# Binding a strand edge and a helix end with a nanobody

An exposed strand edge beside a helix poses a mixed chemical problem. Its backbone groups give up water readily only if they find new hydrogen-bond partners, while the side chains nearby range from greasy to acidic and basic. The target here, an LpdD-like chaperone-like domain-containing protein from Eubacteriales, presents such a site where its first strand meets its last helix.

Target sequence: MDLEVKVGSAPCAVRLILTTTQGRGLCGFLTGGEAHVGGVAYAVPRPKSSGEGLIADLSTICGPGHKDVYAAQTVAKQLCLATNETVCICAGLHLDHASQAQIKEMMDNCTQAAQQAAEAYKKMGGQ

Starting nanobody (VHH) sequence: QVQLQESGGGLVQAGGSLRLSCAASGSTLSDYMVGWYRQAPGKEREQVAGILTDGTTIYADSVKGRFTISRDNDTVYLQMNSLKPEDTAVYYCAATPRDELLLEENVAYWGQGTQVTVSS

This is the structural model for those sequences.
Amino acid sequence: MDLEVKVGSAPCAVRLILTTTQGRGLCGFLTGGEAHVGGVAYAVPRPKSSGEGLIADLSTICGPGHKDVYAAQTVAKQLCLATNETVCICAGLHLDHASQAQIKEMMDNCTQAAQQAAEAYKKMGGQ
Amino acid sequence: QVQLQESGGGLVQAGGSLRLSCAASGSTLSDYMVGWYRQAPGKEREQVAGILTDGTTIYADSVKGRFTISRDNDTVYLQMNSLKPEDTAVYYCAATPRDELLLEENVAYWGQGTQVTVSS
Repeated sequence: MDLEVKVGSAPCAVRLILTTTQGRGLCGFLTGGEAHVGGVAYAVPRPKSSGEGLIADLSTICGPGHKDVYAAQTVAKQLCLATNETVCICAGLHLDHASQAQIKEMMDNCTQAAQQAAEAYKKMGGQ
Repeated sequence: QVQLQESGGGLVQAGGSLRLSCAASGSTLSDYMVGWYRQAPGKEREQVAGILTDGTTIYADSVKGRFTISRDNDTVYLQMNSLKPEDTAVYYCAATPRDELLLEENVAYWGQGTQVTVSS
């Protein structure tokens, strides 16, 4: 089963395609502007040693653009904590001559996309 | 009470395209998640696509990249491209209340079904 979430409007729209495995992890491609493979994040859920809640153990692979790996880890962590599943996100976000305001808008849209994907996954009977 | 009517089924050659429509009467679909299910002879009914109230779409692996679900108010569409003989089935529109899980047992309203036949 695949999910597709779109958030925002041109030029700052983002798209998250997420493949589910019925409790054995989530794998996604997060894009905005010119889609590419820019960065990868892998998040593994673990109970906090303090006894309450979850922590996401993150690993990342950086491509040429550091913002892509930051987007990937933000979304991977958010989905991991929301679903209690291992999450892998590849991100590629590129907008020619992006302003700081446009970069912030794309990142906010990524966070919203993760939120919508987590809620959709829950409705599909996921955890 | 909602009544669902599918249309757009028929016979098509492999590689062809069809567009199914699901029209609601009696009430709107705005409070429903809408799905397309299909059942081939001798097989269990399976969900092929769904659209949630926030516009998020869901696809089965068997139709990913070939089928596109969309919504226009009280009409839901399934664009089916690159059709294969394995897509031959009766296709059902299904409405599930937005606050339920998107599971076949939670479907509140079913359409009567439309036949899709893909010849080789």

All structures and binding outcomes here are computed, and none is measured. Numbering is sequential along each chain and follows no antibody scheme. Target residues are always called so, and all others belong to the binder.

In the starting model, T57 and Y59 in CDR2 pair backbone to backbone with target E4 and D2, while I58 rests against target M1, L3 and M124. Framework residue K64 forms a salt bridge with target D2, and CDR3 gathers around target K123. Each mutant is built from and compared with the working design, meaning the best one so far.

## The CDR2 and CDR3 loops

With T56->A in CDR2 and E100->D and L102->V in CDR3, does the binder attach better than before? No, it is predicted to attach far less well. Originally T56 lies against target V5, E100 grazes target K123, and L102 shares a backbone hydrogen bond with that lysine. The mutant cannot be placed reliably, so its contacts are unknown. All three replacements shorten a side chain and might loosen the fit, but none can be blamed individually.

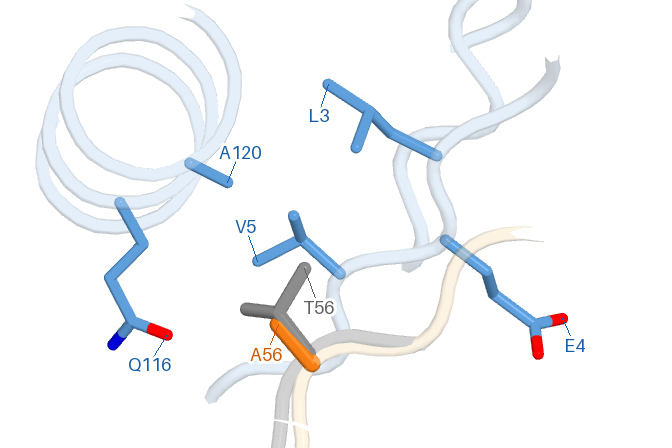
T56->A is overlaid on the earlier pose, with the old side chain gray, the new one orange, and target L3, E4, V5, Q116 and A120 blue. Each close-up shows one of several predicted models, with close polar atoms joined by dashes; the text follows the consensus of the predictions, so the two can differ.

Can the L102->E mutant out-bind the working design? No, it falls far short in the prediction. L102 bonds to target K123 through its backbone, which glutamate could also do in principle, yet no dependable binding arrangement emerges. A charge here may be costly to remove from water, or may reshape the loop. Placing an acid near a lysine does not guarantee a useful salt bridge.

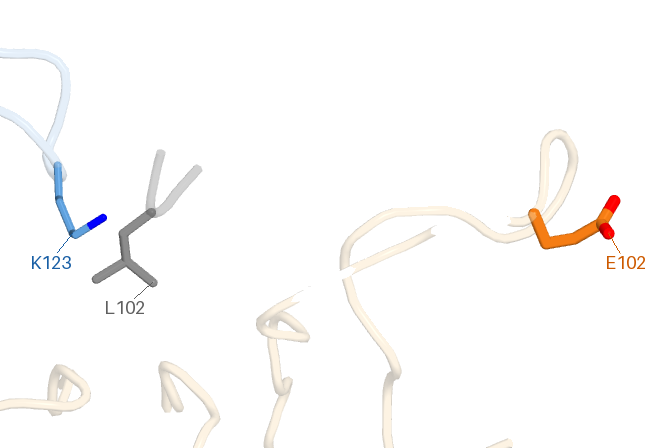
L102->E is overlaid on the earlier pose beside target K123.

What is the likely effect of L101->I, one position earlier in CDR3? Likely a large loss in predicted binding. Leucine leans on target K123, whereas the isoleucine mutant has no trustworthy position on the target. The two residues are isomers, so shape is the probable issue: isoleucine branches right beside the backbone and may constrain the loop.

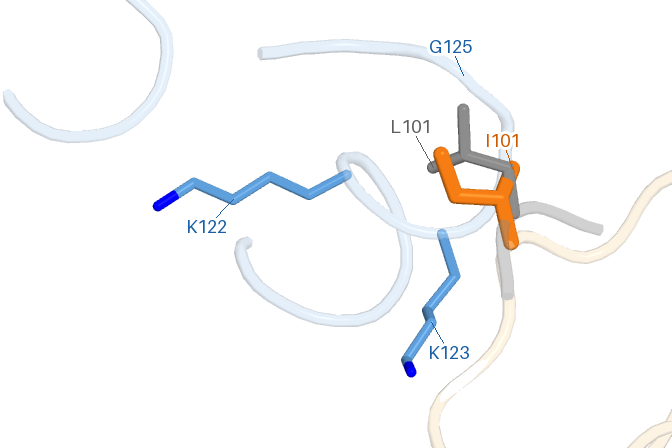
L101->I is shown with target K122, K123 and G125.

What happens to affinity when T56->S is introduced into CDR2? Predicted affinity falls sharply. Threonine contacts target V5, and with serine the complex becomes too uncertain to interpret. Serine keeps the hydroxyl but lacks the methyl group, which suggests that nonpolar bulk matters here. The starting sequence remains the working design.

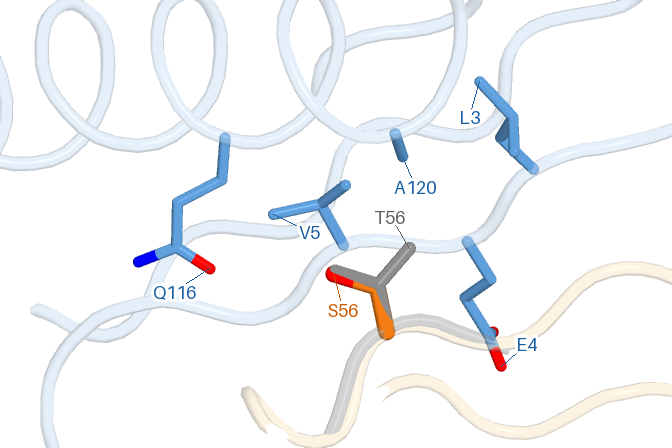
T56->S is overlaid on the earlier pose among target L3, E4, V5, Q116 and A120.

## CDR1, the strand edge and the helix end

Does the binder attach better after M33->F in CDR1? No, it attaches less well in the model. Methionine reaches target K123, but phenylalanine keeps no consistent contact with the target. L102 gains packing against that lysine without making up the difference. A flexible chain may fit this spot more easily than a rigid ring.

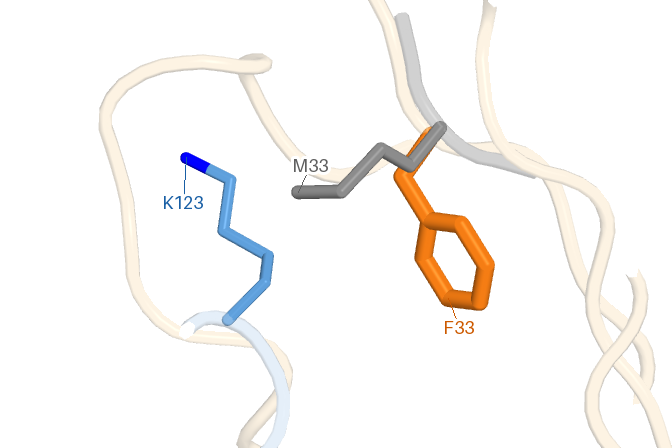
M33->F is shown with target K123.

Can a mutant carrying T57->S in CDR2 out-bind the working design? Yes, it is predicted to, and S57 is carried forward. Both residues pair with the backbone of target E4, but in the mutant, nearby L52 also settles against target K123. Removing a methyl group while keeping the hydroxyl may let CDR2 seat more comfortably. The same replacement thus has opposite effects at adjacent positions.

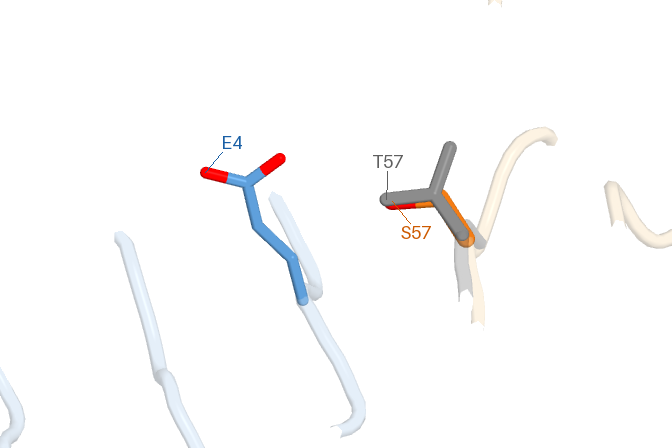
T57->S is shown with target E4.

What is the likely effect of L103->V in CDR3? Likely a loss in computed binding. Leucine only brushes target M124, and valine makes no lasting contact at all. A backbone hydrogen bond from E100 to target K123 also disappears, so the shorter, branched side chain may act by shifting its neighbors in the loop.

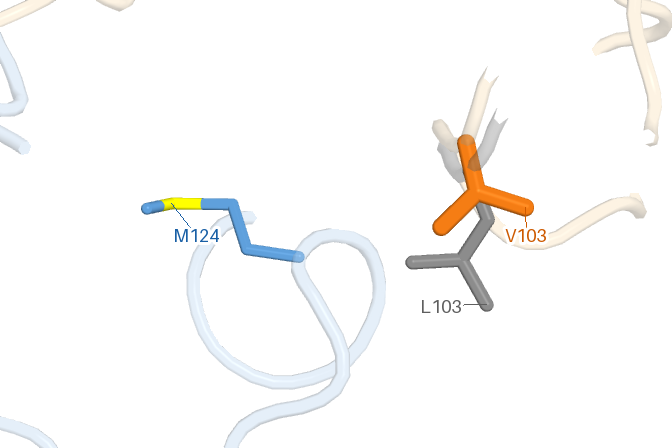
L103->V is shown with target M124.

What happens to affinity when S57->A is introduced at the strand pairing? Modelled affinity falls steeply. Alanine preserves the backbone bond to target E4, but L52 loses its contact with target K123, and T56 its contact with target V5. Since serine outperforms both threonine and alanine, this position seems to favor a hydroxyl without extra bulk.

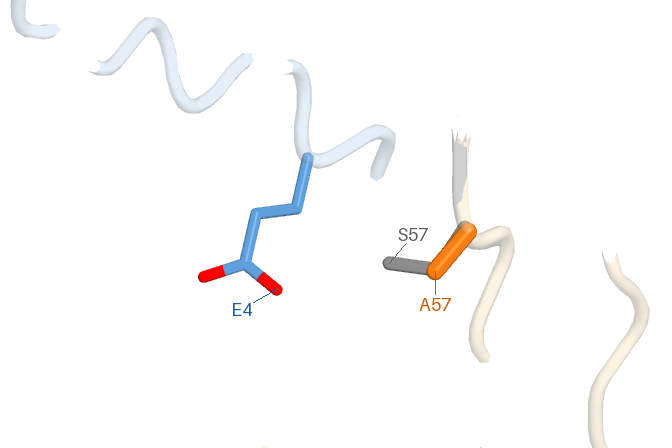
S57->A is shown with target E4.

After L103->K in CDR3, does the binder attach better than before? Yes, it is predicted to attach better, and K103 joins the working design. A glancing contact with target M124 gives way to an equally light one with target G125, which does not explain the gain. Possibly a long, charged side chain suits this peripheral spot in an acid-rich loop better than leucine or valine does.

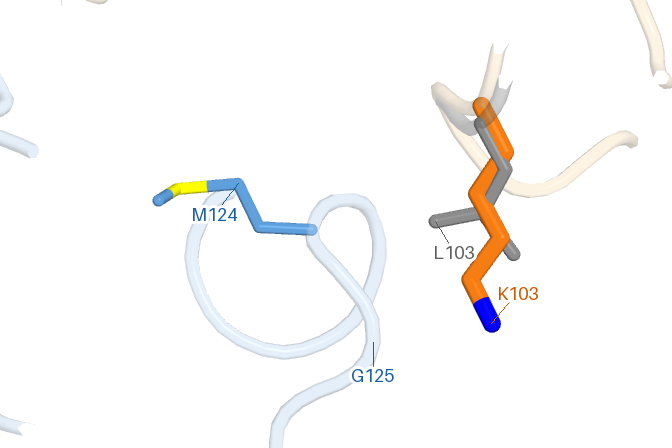
L103->K is shown with target M124 and G125.

## The face between strand and helix

Can a mutant combining D54->H and I58->Y in CDR2 with D99->W in CDR3 out-bind the working design? No, its predicted binding falls far short. Beforehand, D54 touches target Q116 near the like charge of target E119, I58 nestles among target M1, L3 and M124, and D99 skims target K123. Afterward, no credible placement is found. Tyrosine may crowd the nonpolar patch that isoleucine occupies, though either of the other replacements could be responsible.

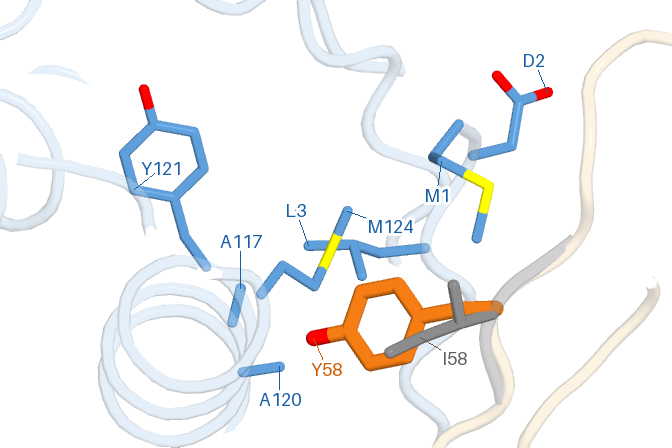
I58->Y is overlaid on the earlier pose among target M1, D2, L3, A117, A120, Y121 and M124.

What is the likely effect of L52->F and T56->V in CDR2 together with L102->F in CDR3? Likely a gain in predicted binding, and all three enter the working design. F52 retains the contacts with target A120 and K123, and F102 retains the backbone bond to target K123. V56 still meets target V5 and now reaches target Q116 and A120 as well.

Valine swaps threonine's hydroxyl for a methyl, which fits the earlier hint that position 56 favors nonpolar bulk, but its contribution is not isolated. The gain comes despite lost hydrogen bonds from D61 to the backbone of target M1 and from the E100 backbone to target K123.

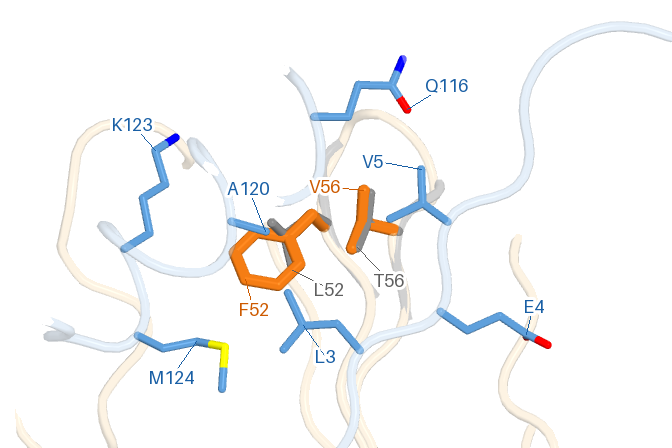
T56->V and L52->F are shown with target L3, E4, V5, Q116, A120, K123 and M124.

## Around the charged residues of the helix

What happens to affinity when R98->K is introduced into CDR3? Computed affinity holds about steady, and R98 stays. Either residue bonds to target K123 through its own backbone, and the positive charge is conserved, so arginine's particular head group appears dispensable.

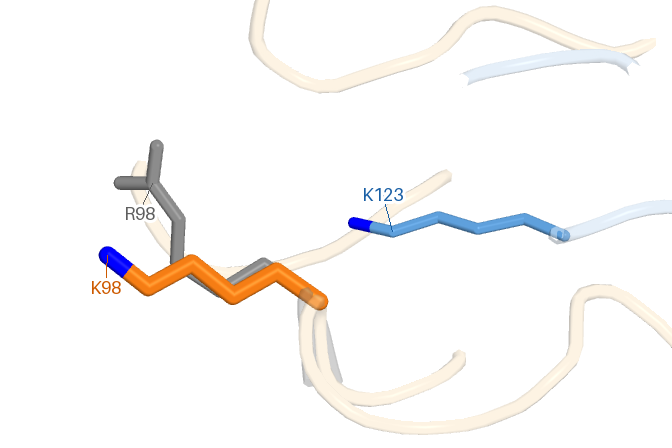
R98->K is shown with target K123.

Does L101->K in CDR3 make the binder attach better? No, it is expected to attach about as before, so L101 is kept. Lysine preserves the packing against target K123 and adds a hydrogen bond to the backbone of target K122, while D61 regains its bond to target M1. Such bonds may do little more than replace bonds to water. Lysine, like leucine and unlike isoleucine, is unbranched next to the backbone, which may be why it is tolerated.

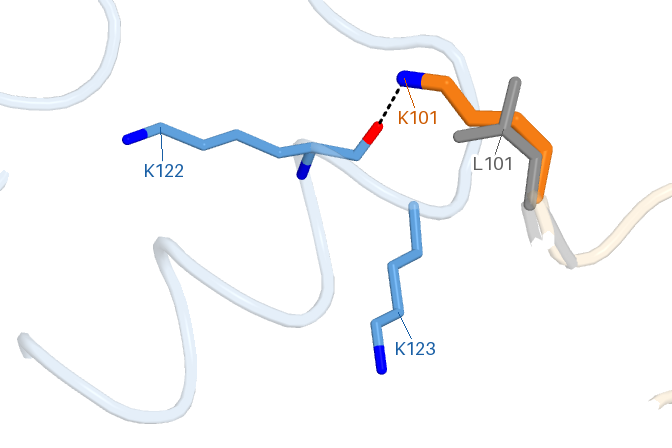
L101->K is shown with target K122 and K123.

Can the E105->R mutant out-bind the working design? No, the prediction is a tie, and E105 remains. Neither residue at this CDR3 position engages the target consistently, which probably explains why reversing the charge matters so little. K103 gains a hydrogen bond to the backbone of target M124, without evident benefit.

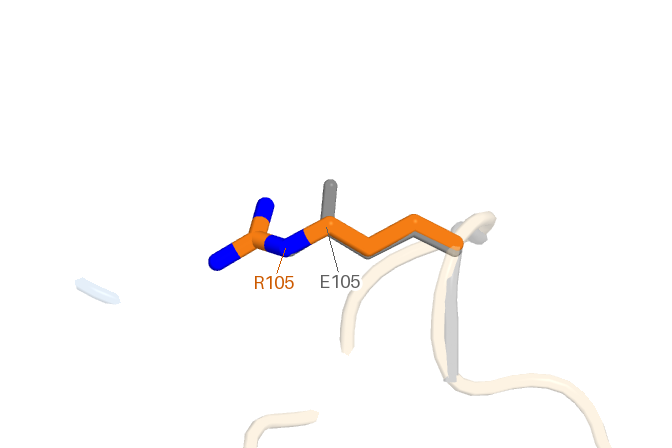
E105->R is shown with no target residue close enough to be drawn.

What is the likely effect of D54->Y in CDR2 combined with R98->D and F102->Q in CDR3? Likely a loss in modelled binding, so the working design stands. Tyrosine removes the like-charge pairing with target E119, lies against target Q116 and A120, and hydrogen-bonds to the latter's backbone. D98 and Q102 both keep their backbone bonds to target K123. These contacts do not account for the loss, which might come from another acid in CDR3 or a polar residue at 102.

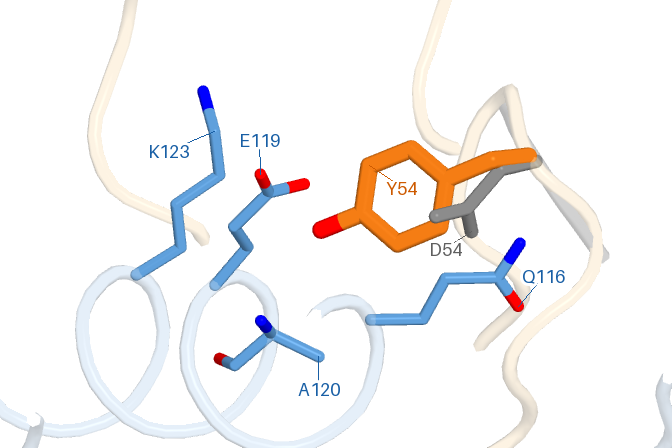
D54->Y is shown with target Q116, E119, A120 and K123.

## The whole interface

The best design overall carries L52->F, T56->V, T57->S, L102->F and L103->K. It is predicted to bind far better than the starting nanobody, and its interface is modelled with confidence.

Final sequence: QVQLQESGGGLVQAGGSLRLSCAASGSTLSDYMVGWYRQAPGKEREQVAGIFTDGVSIYADSVKGRFTISRDNDTVYLQMNSLKPEDTAVYYCAATPRDELFKEENVAYWGQGTQVTVSS

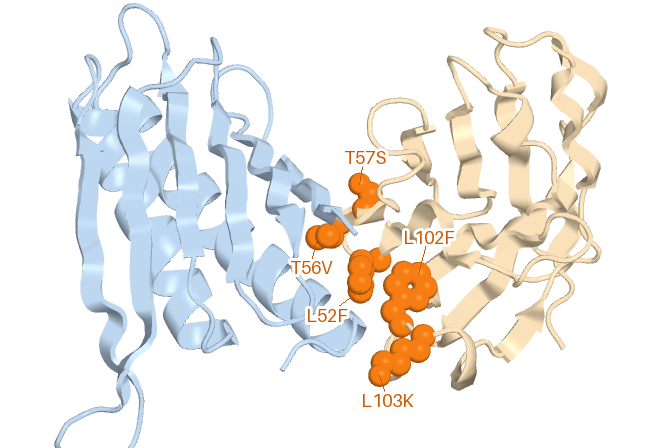
The final complex is shown with the target pale blue, the binder pale orange, and side chains that differ from the start as orange spheres.

The predictions favor a CDR2 that pairs with the target's strand through positions 57 and 59. Serine is the best residue tried at 57, where the final model shows an additional hydrogen bond to target E4. Nonpolar F52, V56 and I58 cover the face between strand and helix, while framework Q47 touches target M1 and K64 pairs with target D2.

At the helix end, the favored binder holds target K123 through the backbones of positions 98 and 102. Arginine or lysine serves at 98, leucine or lysine at 101, and a large nonpolar residue at 102, with lysine preferred at 103. The predictions argue against serine at 56, alanine at 57, phenylalanine at 33, glutamate at 102, and branching next to the backbone at 101 or 103. Tyrosine at 58 and aspartate at 98 also deserve caution, although each is tested only alongside other replacements.